The target is an Fe/B12 periplasmic-binding domain-containing protein from Nostocales, possibly a single domain of it.

Target sequence: MDEYELRIENLKQALGDRRHQLLVSVATISSAYGIWAYGEKHPVGMVLNDIGFQRPLAQRGNFYYINNISEERLANIDGNVLFFLVHGNRRDREILEELQQRPLWRQLKAVQQNQVYFVDAGHWYSMDILAINAIIDDLFKYLVNAP

Starting antibody Fv, with heavy (HC) and light (LC) chains each numbered sequentially: VH: QVQLQESGPGLVAPSQSLSITCTVSGFGSIFEFENWVRQPPGKGLEWLGMIDQYGLTYYNSALKSRLSISKDNSKSQVFLKMNSLHTDDTARYYCARSIDSGLDYWGQGTTVTVSS VL: DIVLTQSPASLSASVGETVTITCRASGNIKYRLAWYQQKQGKSPQLLVYYADDLADGVPSRFSGSGSGTQYSLKINSLQPDDFGSYYCQHFGFHQTFGGGTKLEIK

A model of the two together, with the target as the first chain:
Amino acid sequence: MDEYELRIENLKQALGDRRHQLLVSVATISSAYGIWAYGEKHPVGMVLNDIGFQRPLAQRGNFYYINNISEERLANIDGNVLFFLVHGNRRDREILEELQQRPLWRQLKAVQQNQVYFVDAGHWYSMDILAINAIIDDLFKYLVNAP
Amino acid sequence: QVQLQESGPGLVAPSQSLSITCTVSGFGSIFEFENWVRQPPGKGLEWLGMIDQYGLTYYNSALKSRLSISKDNSKSQVFLKMNSLHTDDTARYYCARSIDSGLDYWGQGTTVTVSS
Amino acid sequence: DIVLTQSPASLSASVGETVTITCRASGNIKYRLAWYQQKQGKSPQLLVYYADDLADGVPSRFSGSGSGTQYSLKINSLQPDDFGSYYCQHFGFHQTFGGGTKLEIK
């Protein structure tokens, strides 16, 4: 069993049957390109599927992502857990702050349940093994080791 | 630091196809796109399209039916193909990388002349 | 698609002068505008992104401004190296350039 498979198994054991009840969404925002959500073909989606999480209906399918999600369709990024990728540039941080003030953001289930986790886009978007390990680290941090 | 180098055919006959290769060094990240831009002699810049690290493409609406952008990540290359050439397609063709919201890095460009 | 109307098309100015180039968009582009300088025979160079953020290494005598449909590039105290062509660009999934402004020494 390679290191990846071992880490996935450890996470599955730590979560138990909970992993099948968690509806896990992954999304981000760009000032230039709007709101994005990630499909099952993306490396992060593959990791979530290997663990056995449920995915929002809009994020199921053999595609990398859907982009340019309007604020009227913000429900497409909702789940009972939302991982939101944060890019380090100033404009993307500013637009994210503005989004969080919008009524439709505040109505998201993940927001109301305080289950939104902001994660480093550099790790969560990459396709290499170091990035995959960072994704797994974050899943432990937020879903297993949280108070 | 990103470096881009275009390589193209120089001279192409009308009604034929144009193929240009961009060799790219450096890493892509979230919201980074490889872009194609052209500039006819003595004229302004025209955006042609772009491609992300997964091969998903976006095109200039007016030219979409004649354009194809593809890539080979194993060779660090991005390709522009344009069909049904006209003499009006004579231009300097650039590849450029957008890292965020702008074309941050540009190649030197390659001139393509469409002539009988 | 967004159409950008850039003005003036050409401009003559002396070293030390201050000039302003404008770019008008056909619809609200919410700061998604960049400015480029192109010296004769060279590739374009990014000056400003997000309407008013200077790219790394760009002298502070360049500044961008604007909102909605109206944007400007201002060049204070022109230097000899500033003469050339300037382009605005709307960026996103479908991108457009303005028609350009040729800045010439008087």
């Amino acid at each position: 069993m390679d290191e990846y498979e071992l880490r996935i198994e450890n996470l599955k054991q730590a979560l138990g049957d909970r992993r099948h009840q968690l509806l896990v969404s992954v999304a981000t925002i760009s000032s230039a390109y709007g709101i994005w959500a990630y499909g099952e073909k993306h490396p992060v989606g593959m990791v979530l599927n290997d663990i056995g999480f449920q995915r929002p209906l809009a994020q199921r399918g053999n595609f990398y992502y859907i982009n340019n999600i309007s604020e009227e369709r913000l429900a497409n990024i909702d789940g009972n857990v939302l991982f939101f990728l944060v890019h380090g540039n100033r404009r993307d941080r500013e637009i994210l702050e503005e989004l969080q003030q919008r009524p439709l953001w505040r109505q998201l289930k993940a927001v109301q349940q305080n289950q939104v986790y902001f994660v480093d886009a550099g790790h969560w978007y990459s396709m290499d093994i170091l990035a995959i390990n960072a994704i797994i680290d974050d899943l432990f941090k937020y879903l297993v080791n949280a108070p | 630091q990103v470096q881009l180098q275009e390589s193209g055919p120089g001279l192409v006959a009308p009604s034929q196809s144009l193929s240009i290769t961009c060799t790219v060094s450096g890493f892509g990240s979230i919201f980074e796109f490889e872009n194609w831009v052209r500039q006819p002699p003595g004229k302004g810049l025209e955006w042609l399209g772009m491609i992300d690290q997964y091969g998903l493409t976006y095109y200039n609406s007016a030219l979409k039916s004649r354009l194809s952008i593809s890539k080979d990540n194993s060779k660090s290359q991005v390709f522009l193909k344009m069909n049904s050439l006209h003499t009006d397609d004579t231009a300097r063709y650039y590849c450029a990388r957008s890292i965020d919201s702008g074309l941050d890095y540009w190649g030197q460009g390659t001139t393509v002349t469409v002539s009988s | 698609d967004i159409v950008l109307t850039q003005s003036p098309a050409s401009l003559s100015a002396s070293v030390g002068e201050t000039v302003t180039i404008t770019c008008r968009a056909s619809g609200n582009i919410k700061y998604r505008l960049a400015w480029y300088q192109q010296k004769q025979g060279k590739s374009p160079q990014l000056l400003v992104y997000y309407a008013d953020d200077l790219a790394d290494g760009v002298p502070s005598r360049f500044s961008g401004s604007g909102s909605g449909t109206q944007y400007s590039l201002k060049i204070n105290s022109l230097q000899p190296d500033d003469f050339g062509s300037y382009y605005c660009q709307h960026f996103g999934f479908h991108q457009t350039f303005g028609g350009g402004t040729k800045l010439e020494i008087k």

Nothing here rests on binding measurements; every structure and outcome is a prediction.

The first mutant is HC Ser29→Gly, at a CDR-H1 position that only grazes target Tyr125. In the model, it appears to enhance binding over the starting design. Glycine makes the same faint contact, so any benefit may come from greater backbone freedom in the loop. This mutant becomes the reference, the best design so far.

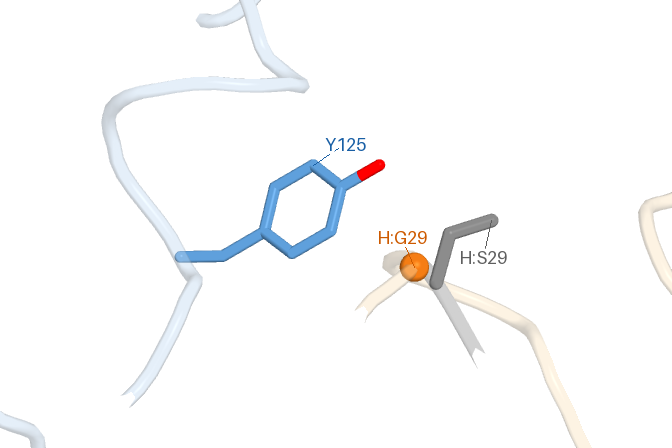
HC Ser29→Gly beside target Tyr125, with the old side chain gray, the new one orange and target residues blue. These views use one predicted model apiece and draw its polar contacts as dashes; the text goes by what most predictions agree on, which may be fewer bonds.

The next mutant combines HC Ile30→Lys, HC Phe31→Tyr, HC Ser101→Asn and LC Phe91→His. HC Ile30 lies against target His87 and Tyr125, and HC Phe31 sits among target Thr28, Ser30, Tyr33, Trp36 and His87. HC Ser101 brushes target Asn89, and LC Phe91 covers target Ala32. The thing to know about this set is that it greatly weakens the predicted interaction. No reliable pose emerges. Adding polar groups at hydrophobic contacts is a plausible cause, though no single mutation can be blamed.

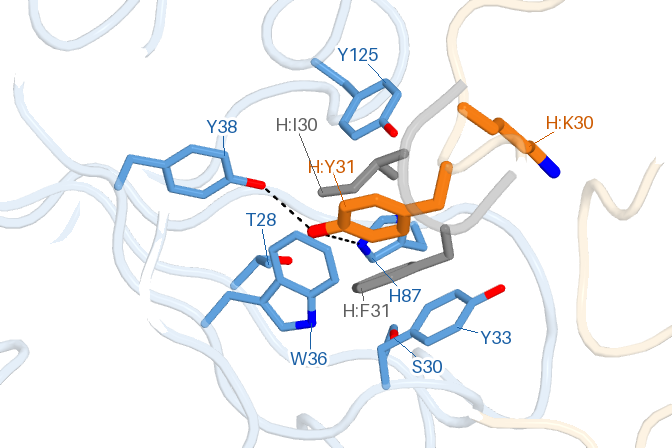
HC Phe31→Tyr and HC Ile30→Lys, with target residues including Tyr33, Trp36, His87 and Tyr125.

HC Phe31→Leu alone replaces the ring nestled by target Tyr33, Trp36 and His87. The predicted binding verdict is strongly unfavorable, and the model cannot place the antibody with confidence. Leucine is still hydrophobic, which suggests that this largely aromatic pocket needs the size and flat face of a ring.

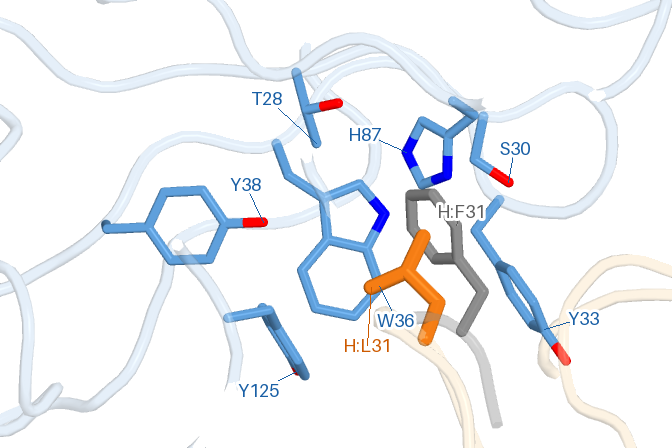
HC Phe31→Leu, with target Thr28, Ser30, Tyr33, Trp36 and His87.

HC Tyr58 hydrogen-bonds to target Asn67, and LC Tyr31 rests on target Arg91. What is modeled here is HC Tyr58→Arg with LC Tyr31→Arg, and the pair appears to impair binding. The pose is uncertain. An arginine at LC 31 might be repelled by target Arg91, but the two mutations are not separated.

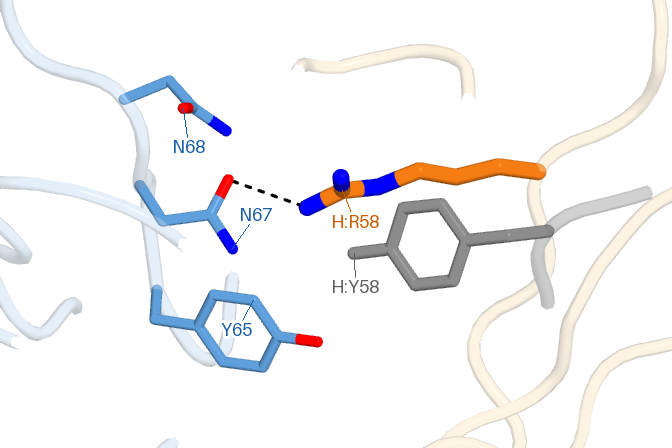
HC Tyr58→Arg, with target Tyr65, Asn67 and Asn68.

LC Gly92→Leu adds a side chain where CDR-L3 passes lightly over target Ala32 and Tyr33. It weakens the predicted interaction and leaves no dependable pose. There may be too little room for leucine, or the loop may need glycine's flexibility.

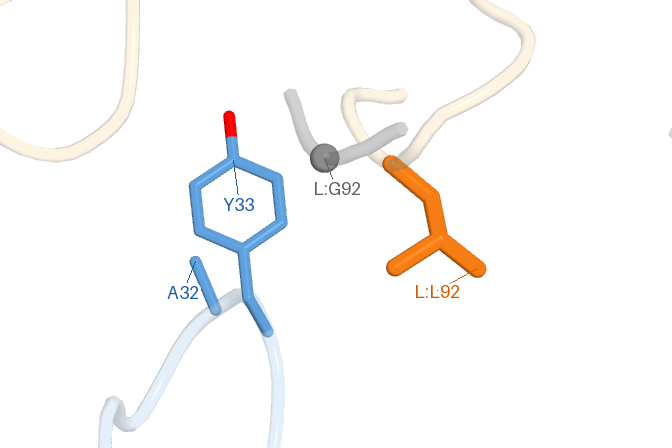
LC Gly92→Leu, with target Ala32 and Tyr33.

HC Tyr54 in CDR-H2 hydrogen-bonds to target His42 and packs against His42, Pro43 and Tyr64. For HC Tyr54→Phe, the predicted verdict is about neutral. The hydrogen bond goes, but the ring keeps its neighbors and adds target Tyr125, while HC Ile30 reaches target Thr28. Ring packing seems to matter more than the hydroxyl. The reference keeps tyrosine.

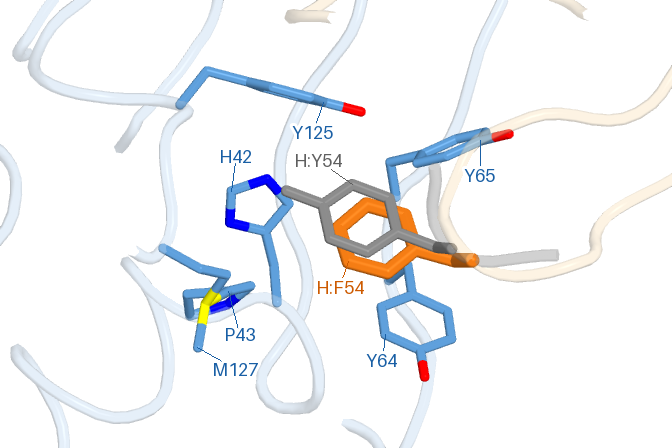
HC Tyr54→Phe, with target His42, Pro43, Tyr64 and Tyr125.

Another mutant pairs HC Phe31→Leu, in the aromatic pocket, with HC Gln53→Leu, where glutamine skims target Tyr125. The modeled pair appears to impair binding. HC Leu31 holds on to target Trp36 and His87 but loses Thr28, Ser30 and Tyr33, while HC Leu53 meets target Met127. That hydrophobic contact may explain why the loss is milder than with HC Phe31→Leu alone.

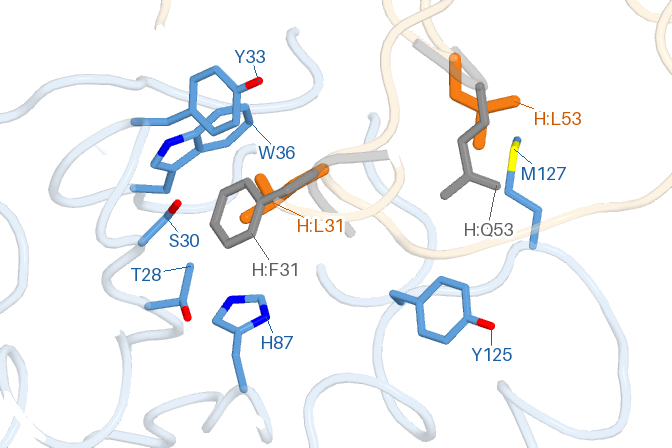
HC Phe31→Leu and HC Gln53→Leu, with target Tyr33, Trp36, His87 and Met127.

HC Phe31→Thr puts a small polar residue in place of the ring by target Tyr33, Trp36 and His87. This sharply weakens the predicted interaction, and no trustworthy pose is found. Like leucine, threonine probably leaves the pocket underfilled.

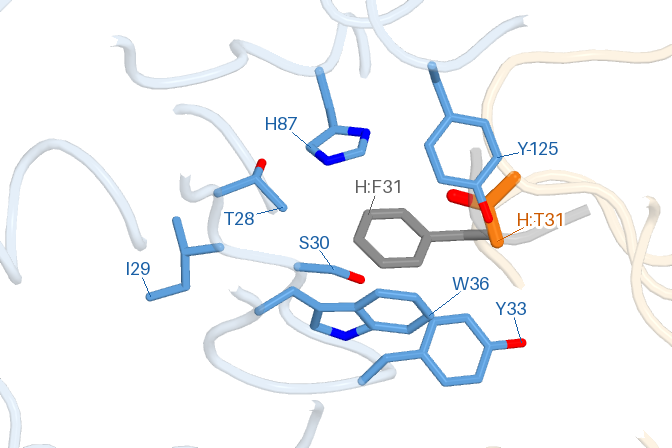
HC Phe31→Thr, with target Thr28, Ser30, Tyr33, Trp36 and His87.

HC Leu56 leans on target Tyr65, while LC Arg32 hydrogen-bonds to the backbone of target Ser31 and contacts Ala32. Looking at HC Leu56→Phe with LC Arg32→Tyr, the predicted verdict is strongly unfavorable. The binding mode is unresolved. Either rigid ring could crowd its site, and tyrosine may be unable to reproduce arginine's backbone bond.

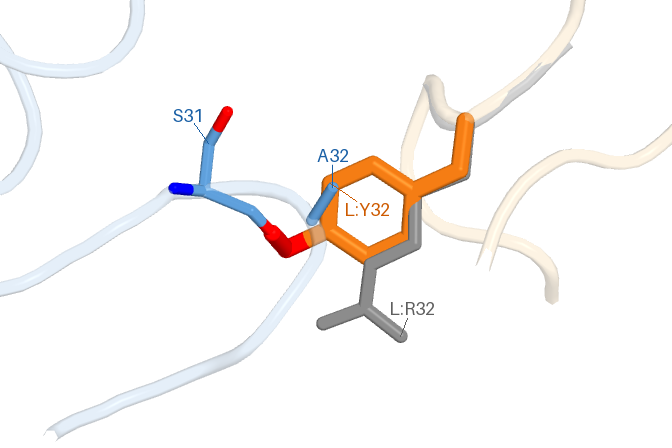
LC Arg32→Tyr, with target Ser31 and Ala32.

The next pair is HC Asp100→Asn and LC Phe93→Leu. HC Asp100 hydrogen-bonds to target Asn89 but lies near the like-charged target Asp92, and LC Phe93 spans target Tyr33, Trp36, Asn67 and Asn68. In the model, the pair appears to enhance binding. HC Asn100 has no stable contact, and LC Leu93 retains only target Tyr33. Elsewhere, HC Phe33 gains packing on target Trp36, and LC Tyr50 bonds to target Asp92. Relief of charge repulsion is a reasonable explanation, though it is not isolated. Both mutations enter the reference.

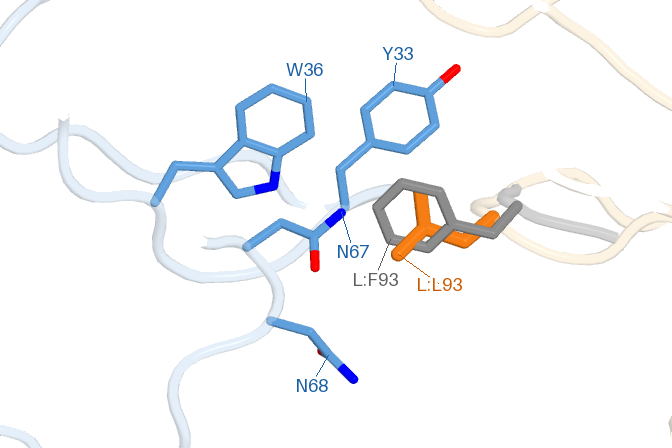
LC Phe93→Leu, with target Tyr33, Trp36, Asn67 and Asn68.

HC Gly29→Leu, HC Tyr54→His, HC Tyr58→Phe and the framework mutation LC Tyr49→Gln come together. HC Gly29 grazes target Tyr125, HC Tyr58 bonds to target Tyr65 and Asn67, and LC Tyr49 has no lasting target contact. HC Tyr54 packs widely, bonding to target His42 and the Tyr125 backbone. The set greatly weakens the predicted interaction, leaving the pose in doubt. Bulk at HC 29 or a smaller, more polar ring at HC 54 could be responsible.

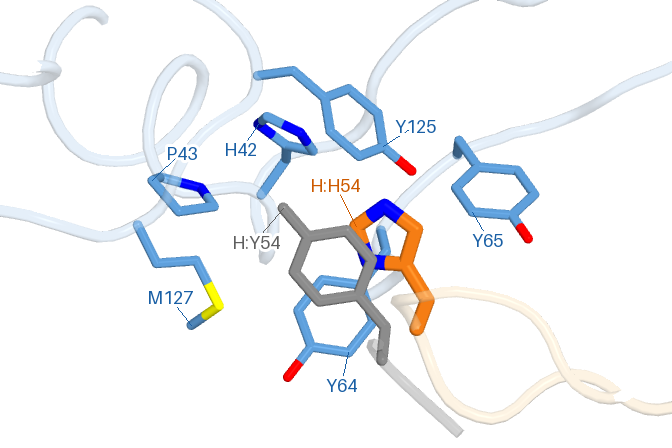
HC Tyr54→His laid onto the reference's pose, with target His42, Tyr64, Tyr65, Tyr125 and Met127.

HC Ile30 contacts target His87, Ala121 and Tyr125, and HC Leu56 contacts target Tyr65. For HC Ile30→Pro with HC Leu56→Gly, the predicted verdict is favorable. Proline keeps His87 and Tyr125, while glycine hardly reaches Tyr65. HC Met50 and HC Ser98 now engage target Tyr33, and LC Asp53 gains a salt bridge to target Arg91. In exchange, HC Tyr54 loses target Pro43, LC Tyr31 loses target Arg91, and LC Tyr50 loses its bond to target Ala32. Proline may stiffen CDR-H1 while glycine lets CDR-H2 settle. Both are carried forward.

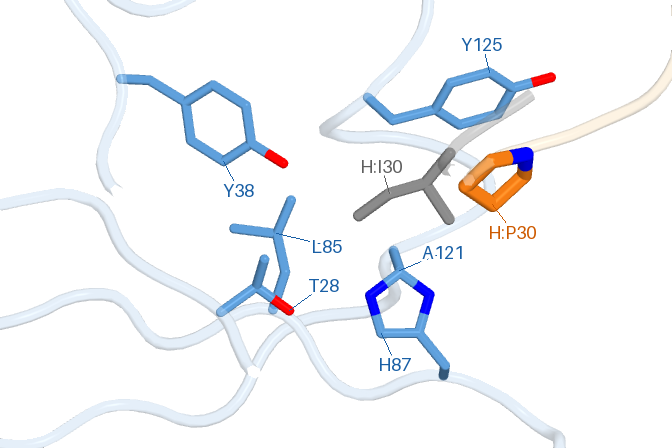
HC Ile30→Pro, with target His87, Ala121 and Tyr125.

HC Gly29→Ser, HC Pro30→Ile, HC Gly56→Leu and LC Leu93→Phe restore starting residues. In the reference, these positions touch target Tyr125, His87 and Tyr125, Tyr65, and Tyr33 and Asn68, respectively. The modeled set appears to impair binding severely. HC Ser29 loses its contact and HC Ile30 matches proline's, while HC Leu56 adds target Tyr64 and LC Phe93 reaches target Trp36 and Asn67. However, HC Asp52 and HC Tyr54 lose packing on target Tyr65, and HC Met50 leaves target Tyr33. The larger side chains may gain contacts at their neighbors' expense.

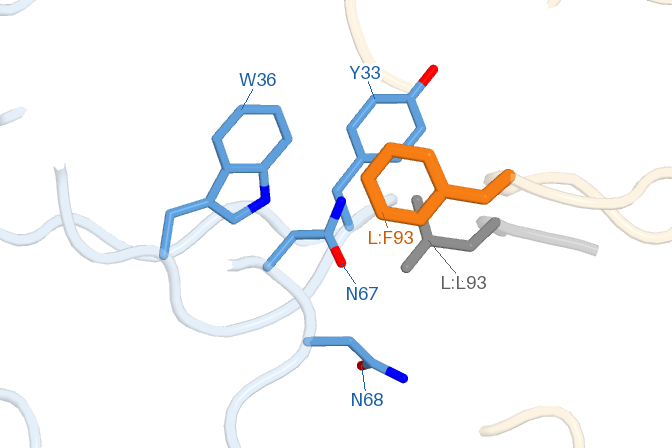
LC Leu93→Phe, with target Tyr33, Trp36, Asn67 and Asn68.

The next mutant carries HC Phe31→Gln, HC Phe33→Trp, HC Tyr58→Asn and LC Asp53→Glu. Both phenylalanines pack against target Tyr33 and Trp36, HC Tyr58 bonds to target Tyr65 and Asn67, and LC Asp53 pairs with target Arg90 and Arg91. The combination greatly weakens the predicted interaction and yields no credible pose. Given the earlier mutants, losing HC Phe31 could be enough, so little can be said about the other mutations.

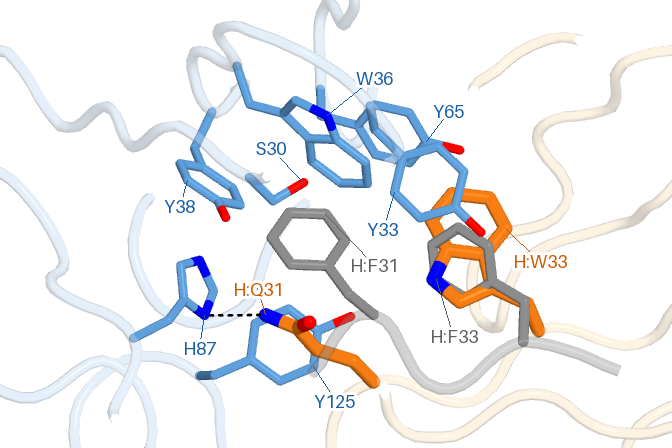
HC Phe31→Gln and HC Phe33→Trp, with target Ser30, Tyr33, Trp36 and His87.

LC Gln95→Asn shortens a CDR-L3 residue with no persistent target contact. The predicted verdict is favorable. Asparagine also stays clear of the target, but HC Asn100 now bonds to target Ser30 and Asp92, and LC Tyr31 returns to target Arg91. HC Met50 and HC Ser98 release target Tyr33, and LC Asp53 loses its bridge to Arg91. The effect is presumably indirect, perhaps through loop positioning. The mutation joins the reference.

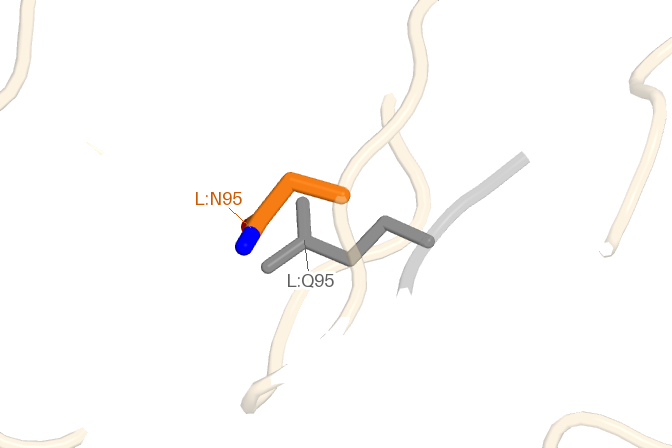
LC Gln95→Asn, with no target residue close enough to be drawn.

HC Glu32→Thr, HC Tyr58→Phe, HC Gly102→Pro and HC Leu103→Ile form the next set. Of the old residues, only HC Tyr58 steadily engages the target, bonding to Tyr65 and Asn67. In the model, the set appears to enhance binding. HC Phe58 only brushes those residues and the other new side chains remain out of contact, but the HC Ser101 backbone gains a hydrogen bond to target Tyr33. Proline may help preshape CDR-H3, although the credit cannot be assigned. The HC Tyr58 hydroxyl seems dispensable in this setting, and the whole set is kept.

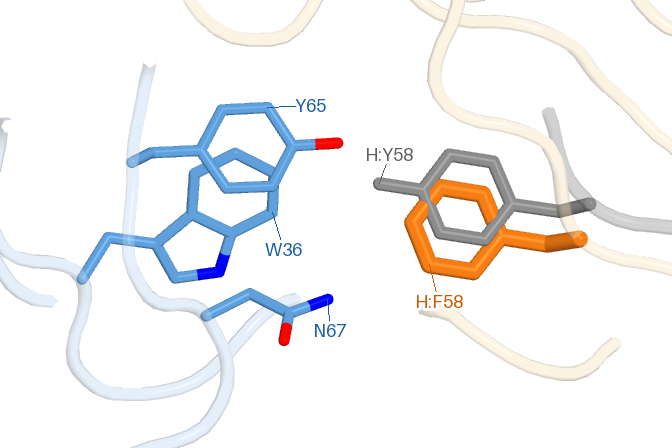
HC Tyr58→Phe, with target Trp36, Tyr65 and Asn67.

This mutant is the best overall, with a confidently modeled interface and far better predicted binding than the start. It carries HC Gly29, Pro30, Thr32, Gly56, Phe58, Asn100, Pro102 and Ile103, plus LC Leu93 and Asn95.

Final sequence: VH: QVQLQESGPGLVAPSQSLSITCTVSGFGGPFTFENWVRQPPGKGLEWLGMIDQYGGTFYNSALKSRLSISKDNSKSQVFLKMNSLHTDDTARYYCARSINSPIDYWGQGTTVTVSS VL: DIVLTQSPASLSASVGETVTITCRASGNIKYRLAWYQQKQGKSPQLLVYYADDLADGVPSRFSGSGSGTQYSLKINSLQPDDFGSYYCQHFGLHNTFGGGTKLEIK

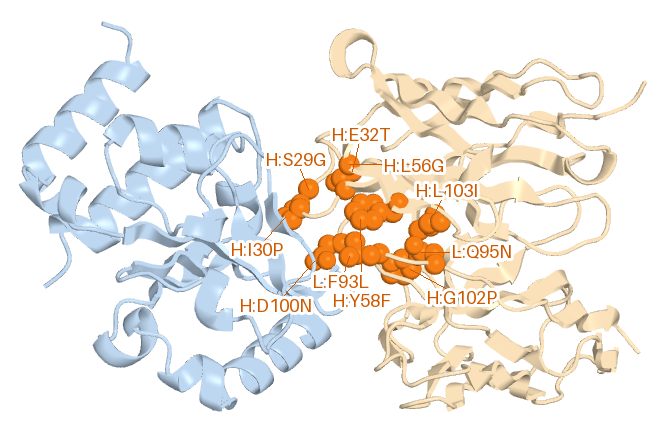
The final complex, with the target pale blue, the binder pale orange and side chains that differ from the start as orange spheres.

Above all, the predictions favor phenylalanine at HC 31, in the pocket formed by target Thr28, Ser30, Tyr33, Trp36 and His87. Beside it, they favor a compact hydrophobic residue such as HC Pro30 against target His87 and Tyr125. HC 54 takes tyrosine or phenylalanine against target His42 and Tyr64, and neutral HC Asn100 suits the space by target Ser30 and Asp92. The best design also retains HC Phe33 on target Tyr33, HC Asp52 bonded to target Tyr65, and LC Arg32, Tyr50 and Phe91 around target Ser31 and Ala32. Acidic LC Asp52 and Asp53 complement target Arg90 and Arg91.

The predictions argue against smaller or polar residues at HC 31 and against bulk at LC 92. Less certainly, since these changes come in groups, they discourage large side chains at HC 29, HC 56 and LC 93, positive charge near target Arg91, and negative charge near target Asp92. They favor keeping the aromatic anchors intact while adjusting the loops around them, even at positions that never touch the target.